# Designing a minibinder against a Corynebacterium XRE family regulator

The site on this target, an XRE family transcriptional regulator from Corynebacterium, poses a mixed chemical problem. A largely nonpolar helical surface lies beside strands and loops with exposed backbone groups, so a binder must cover hydrocarbon without stranding polar atoms. All structures and outcomes here are computed, so each change in binding is a prediction and not a measurement.

Target sequence: MTVNEKRGGDSVSYAVKVKREQMNELRRLTRKNETEMAKTIGVSRGTYRRAMEGENVSAAFIAGASLGFQVPFDSLFYTVETATKQAA

Starting binder, 77 residues: MTLEEWFKKFEKNPEKRRKLVRYIDSMIRQAKGEGSGAPLSEKELIDIMAEMFERVYGKKKGKKILKDFKKFLKSLQ

Predicted complex (target, then binder):
């Protein structure tokens, strides 16, 4: 399967971000604090906080959350195009 | 061949298999542009799956599964 597209000579970069409202709801339902959420995902508390503030997340973050909370990708994450867009 | 049929060679427990297949399928669908937002790149898909398989099956078996997963992805083209 080819999932990454190149248009002409330009590359498109994608980032993955947390759906903050959905992650907060999951935290409330599981009765965890931030440290416990980060531990479940397998990242530092600082990494968790930065993700909740909109920073791009790593593959390790995504895998850890999916496995730790037993939810599919689109429950907690979304993708965005990053810096260089062909439309510009 | 469906994703669940493919994964059956690595995970015989049907409940565990179905749960993992759900996670993998959601990521493949996002990579195909069937989710919301921009498509997940093939690189990102592979990186996420590498982490997932390693966490569940360990480094050695995880790498073996990942290699076969890449072959499976190519078969879907």
């Amino acid at each position: 399967m080819t999932v990454n597209e190149k248009r002409g000579g330009d590359s498109v970069s994608y980032a993955v971000k947390v759906k903050r409202e959905q992650m907060n709801e999951l935290r409330r339902l599981t009765r965890k604090n931030e440290t416990e959420m980060a531990k479940t995902i397998g990242v530092s508390r600082g990494t968790y906080r930065r993700a909740m503030e909109g920073e791009n997340v790593s593959a390790a973050f995504i895998a850890g959350a999916s496995l730790g909370f037993q939810v599919p990708f689109d429950s907690l994450f979304y993708t965005v195009e990053t810096a260089t867009k062909q439309a510009a | 061949m469906t994703l669940e049929e493919w994964f059956k060679k690595f995970e015989k427990n049907p409940e565990k298999r179905r749960k993992l297949v759900r996670y993998i399928d959601s990521m493949i669908r996002q990579a195909k542009g069937e989710g919301s937002g921009a498509p997940l790149s093939e690189k990102e898909l592979i990186d996420i799956m590498a982490e997932m398989f390693e966490r569940v099956y360990g480094k050695k078996k995880g790498k073996k599964i990942l290699k076969d997963f890449k072959k499976f992805l190519k078969s879907l083209q």

The binder presents its second and third helices and the loop between them. Each variant is made from, and compared with, the best design so far, called the incumbent.

## 1. A38L

With A38L, in the binder's loop, predicted binding is essentially unchanged. Ala38 touches target Tyr14, Thr79 and Val80, and its backbone forms two hydrogen bonds with Thr79, one of them backbone to backbone. Leucine gives up that pairing and the Tyr14 contact. A new hydrogen bond from binder Ser36 to target Asp74 may compensate. The starting design remains the incumbent.

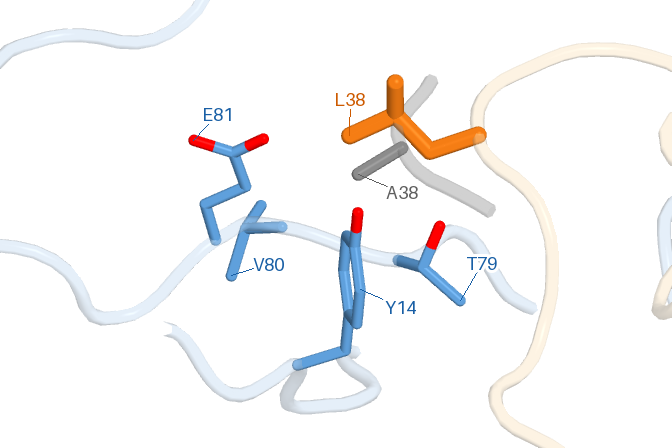
A38L beside target Tyr14, Thr79, Val80 and Glu81, with the old side chain gray, the new one orange and target residues blue. Only one of the repeated predictions is pictured each time, with dashes for its possible hydrogen bonds; the text goes by what most predictions agree on, which may be fewer bonds.

## 2. A38I

A38I is predicted to be deleterious. Isoleucine still touches target Thr79 but loses both hydrogen bonds, along with Tyr14 and Val80. Binder Tyr23 also shifts from target Gln70 and Val71 to Ser66. Branching close to the backbone probably keeps the loop from lying against the strand. Alanine stays.

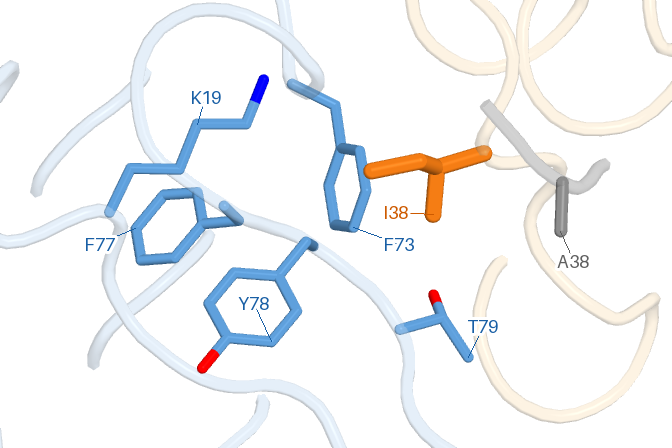
A38I near target Phe73, Tyr78 and Thr79, with the old binder superposed on the new pose.

## 3. E51K+L73M

The pair E51K+L73M is predicted to be neutral and is not kept. On the third helix, Lys51 rests against target Ala59 and Ala60 as glutamate does, suggesting that the hydrocarbon stem matters more than the sign of the charge. Binder position 73, on the fourth helix, makes no persistent target contact with either residue.

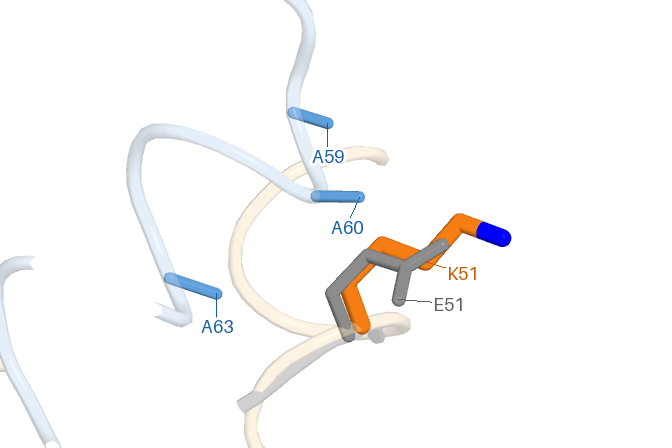
E51K beside target Ala59, Ala60 and Ala63.

## 4. E51D

Predicted affinity falls sharply with E51D. The complex can no longer be modelled reliably, so new contacts cannot be read. Aspartate is one methylene shorter than glutamate, which plausibly brings its charge too near target Ala59 and Ala60, and it is also a poorer helix former. Glu51 stays.

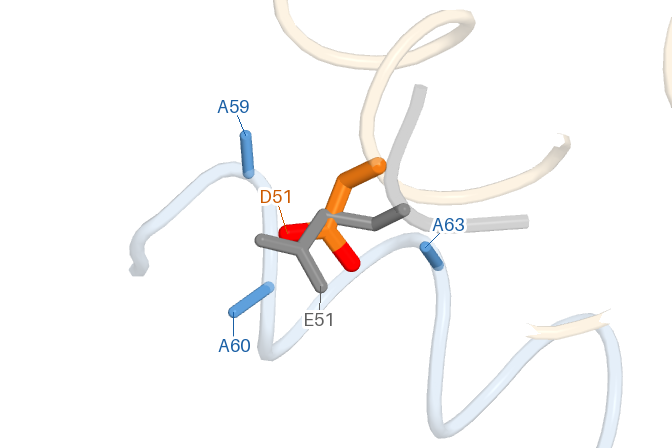
E51D with target Ala59, Ala60 and Ala63.

## 5. E51F

The modelled interface deteriorates with E51F. Phenylalanine touches the same two target alanines, but binder Arg55 loses its hydrogen bond to the backbone of target Ala60, perhaps disturbed by the rigid ring. New contacts from binder Lys19 to target Gln70, and from binder Ser36 to target Lys19, do not compensate. The edit is dropped.

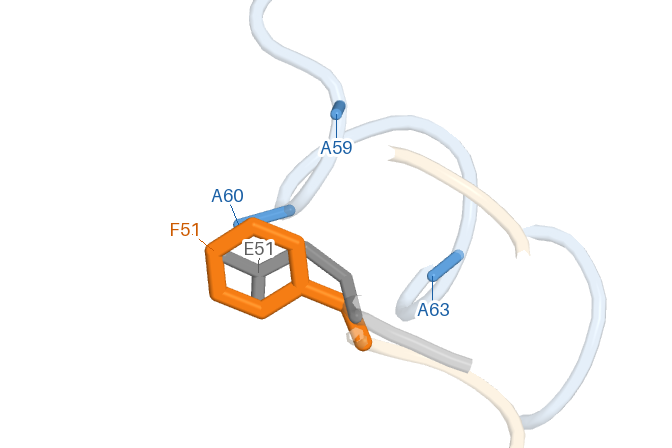
E51F next to target Ala59, Ala60 and Ala63.

## 6. R55D+V56F

R55D+V56F is strongly disfavored by the calculation and is discarded. In the incumbent, both third-helix residues lie against target Leu67, and Arg55 donates hydrogen bonds to the backbone of target Ile41 and Ala60. The variant yields no dependable binding geometry. Aspartate cannot donate those bonds and phenylalanine may crowd Leu67, but their effects cannot be separated.

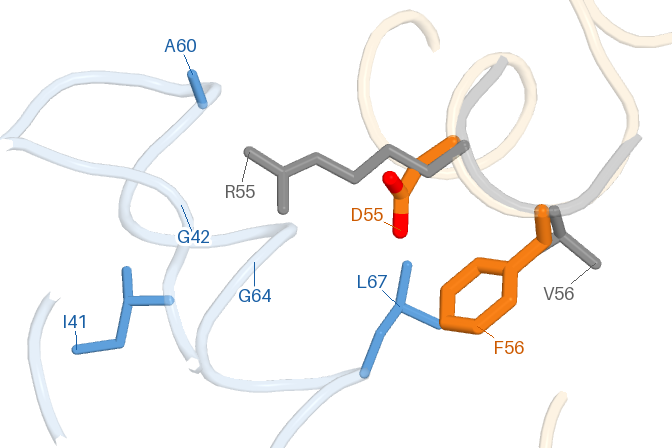
R55D+V56F superposed on the earlier design's pose, near target Ile41, Ala60 and Leu67.

## 7. E44M

Predicted binding is improved by E44M. This third-helix position touches target Tyr14 both before and after, so a new partner does not explain the gain. A flexible, uncharged side chain probably suits the aromatic neighbor better than a carboxylate, which is costly to shield from water. This variant becomes the incumbent.

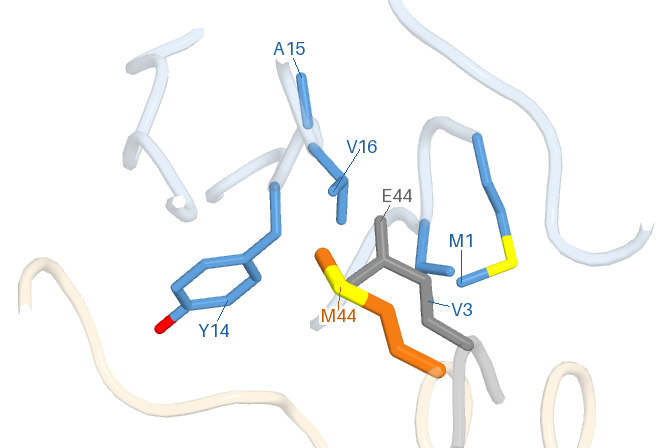
E44M near target Tyr14, Ala15 and Val16.

## 8. E51R+R55K

E51R+R55K leaves predicted affinity about level. Arg51 keeps the contacts with target Ala59 and Ala60. Lys55 loses the hydrogen bond to the target's Ile41 backbone, but retains Leu67 and adds Gly64. That bond therefore seems dispensable in this pairing, where position 55 remains long and positive. The incumbent stands.

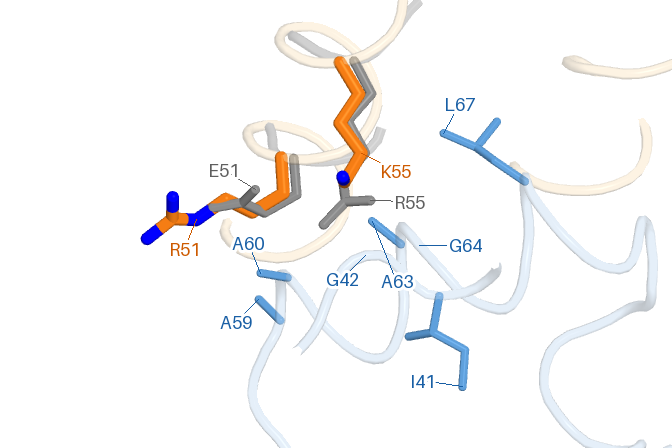
E51R+R55K among target Ile41, Ala59, Ala60, Gly64 and Leu67.

## 9. I48T

The calculation favors I48T. On the third helix, isoleucine touches target Ala59 and Ile62, whereas threonine touches Ile62 and Ala63. Binder Met27 and Met44 now also reach Ile62, and binder Gln30 forms a hydrogen bond to target Thr79, as it does in the starting design. The smaller side chain may let its neighbors settle closer to the target. The new incumbent carries E44M+I48T.

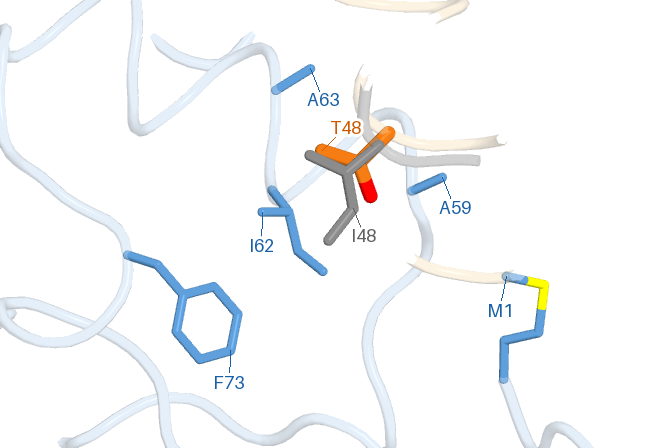
I48T beside target Ala59, Ile62 and Ala63.

## 10. K61R

K61R makes no appreciable difference to predicted binding. Neither residue holds a lasting target contact from this fourth-helix position, and the charge is conserved. Lys61 stays.

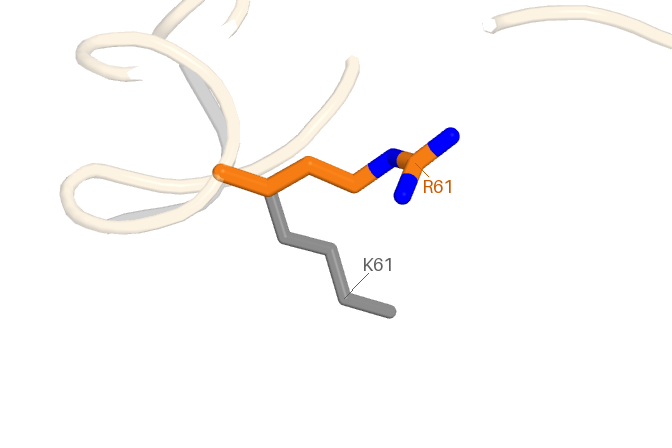
K61R, with no target residue close enough to draw.

## 11. E42F

The modelled interface is about as good with E42F as without it. Glu42, on the third helix, only grazes target Glu5, and phenylalanine finds no regular partner. Added hydrophobic surface seems to offer little with nothing to cover, and the edit is not kept.

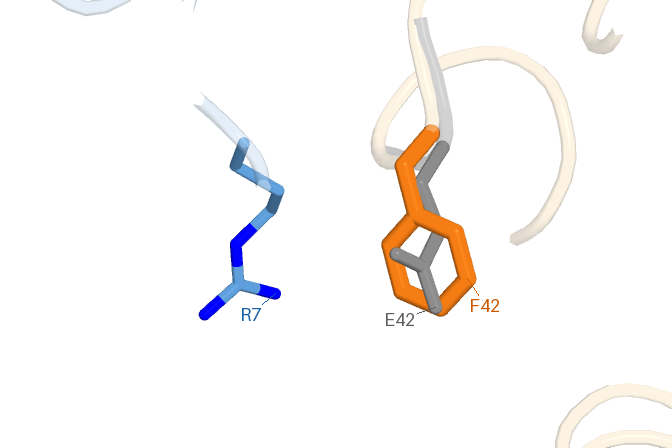
E42F near target Arg7.

## 12. E42Y+T48Y

With E42Y+T48Y, predicted binding is greatly reduced. Tyr42 finds no stable partner. Tyr48 keeps target Ile62 and trades Ala63 for Val16 and Ala59, while binder Met44 gains target Tyr14. However, binder Tyr23 leaves target Leu67, Gln70 and Val71 for Ser66. The bulky ring at 48 probably displaces the binder, although neither edit is tested alone. Both are dropped.

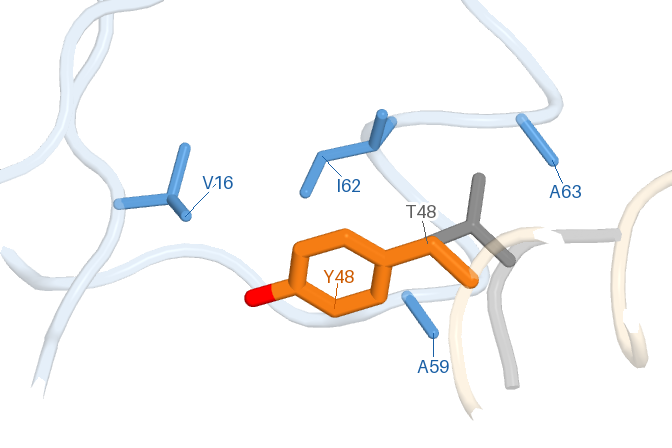
T48Y among target Val16, Ala59, Ile62 and Ala63.

## 13. A38K

Predicted affinity falls with A38K. Lysine keeps target Tyr14 and one hydrogen bond to Thr79, but loses the backbone pairing and the contacts with Val80 and Glu81. Binder Gln30 also loses its bond to Thr79. All three larger residues tried here break the pairing, suggesting that it needs a small side chain. Ala38 is retained.

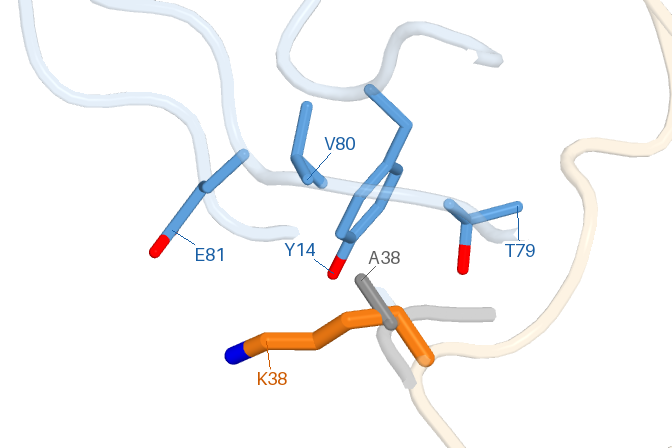
A38K beside target Tyr14, Thr79, Val80 and Glu81.

## 14. R55L

R55L is predicted to be strongly deleterious. In this incumbent, Arg55 hydrogen-bonds to the backbone of target Thr40 and Ile41. Leucine keeps Leu67 and adds Ala63 but cannot make those bonds, and the link from binder Gln30 to target Thr79 also disappears. Since lysine is tolerated in variant 8, a long, positive side chain may matter more than any single bond. Arg55 stays.

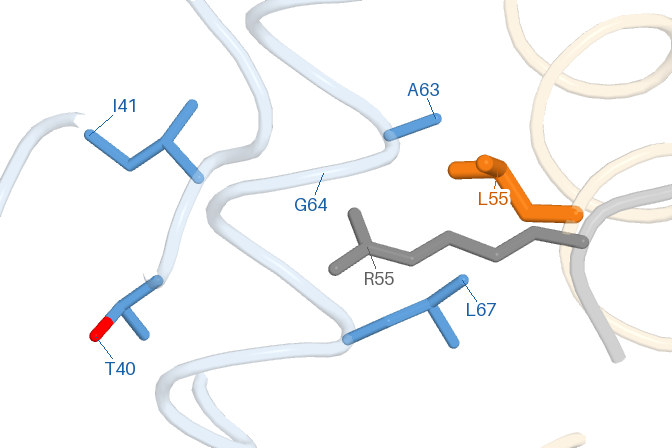
R55L near target Thr40, Ile41, Ala63 and Leu67.

## 15. S26H+L40N

The modelled interface deteriorates markedly with S26H+L40N. On the second helix, His26 keeps target Pro72 but loses serine's hydrogen bond to the Phe73 backbone. In the loop, Asn40 gains a hydrogen bond to target Thr79 but gives up leucine's packing against Phe73. Binder Tyr23, Met27 and Met44 lose target Val71, Ile62 and Ala59, respectively. Both edits loosen the hold on Phe73, so either could be responsible, and neither is kept.

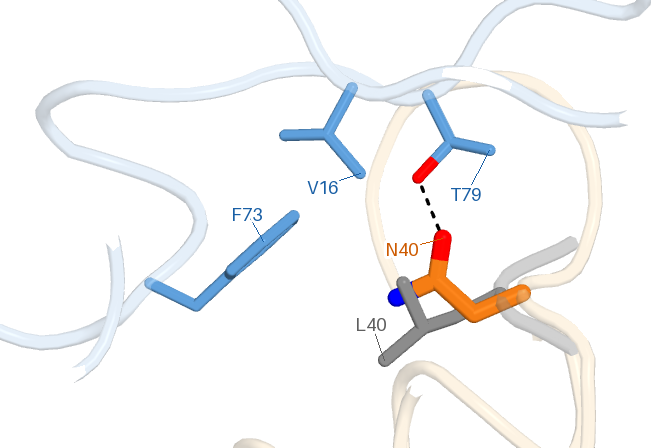
L40N beside target Val16, Phe73 and Thr79.

## 16. M27L+E51V

Predicted affinity rises with M27L+E51V. On the second helix, Leu27 keeps target Phe73 but no longer reaches Ile62. Val51 keeps target Ala60 and exchanges Ala59 for Ala63. A compact nonpolar side chain plausibly suits these alanines without the bulk of phenylalanine or the charge of aspartate, though the gain cannot be assigned to either edit. Both are carried forward.

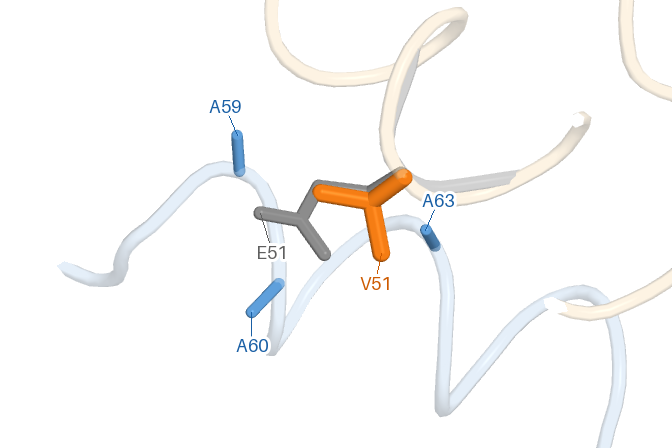
E51V against target Ala59, Ala60 and Ala63.

## What the predictions favor

The best design carries M27L+E44M+I48T+E51V. Its predicted binding is greatly improved over the start, and its interface is modelled with confidence.

Final binder: MTLEEWFKKFEKNPEKRRKLVRYIDSLIRQAKGEGSGAPLSEKMLIDTMAVMFERVYGKKKGKKILKDFKKFLKSLQ

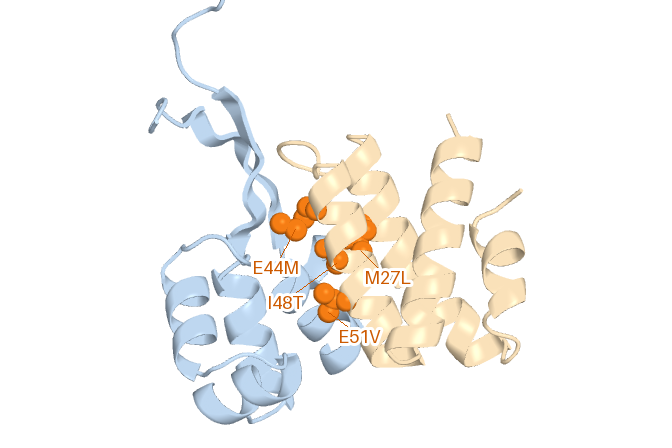
The final complex, with the target pale blue, the binder pale orange and side chains that differ from the start as orange spheres.

Along the binder's third helix, the predictions favor uncharged side chains of modest bulk. Met44 covers target Val16, Ala59 and Ile62, Thr48 fits against Ile62 and Ala63, and Val51 meets Ala60 and Ala63. Binder Met52, Val56 and Tyr23 gather around target Leu67, while binder Leu27 and Leu40 pack against target Phe73.

Polar contacts frame this patch. The calculation favors a long, positive residue at binder position 55, reaching toward target Ile41, and a small one at 38, whose backbone pairs with target Thr79. Binder Ser26 and Gln30 supply hydrogen bonds to the target's Phe73 backbone and Thr79.

The edits to avoid, by these predictions, are isoleucine or lysine at 38, aspartate or phenylalanine at 51, and leucine at 55. Tyrosine at 48, aspartate at 55, phenylalanine at 56, histidine at 26 and asparagine at 40 are suspect, but appear only in paired edits. The changes tried at binder positions 42, 61 and 73, which have little or no target contact, bring no predicted gain.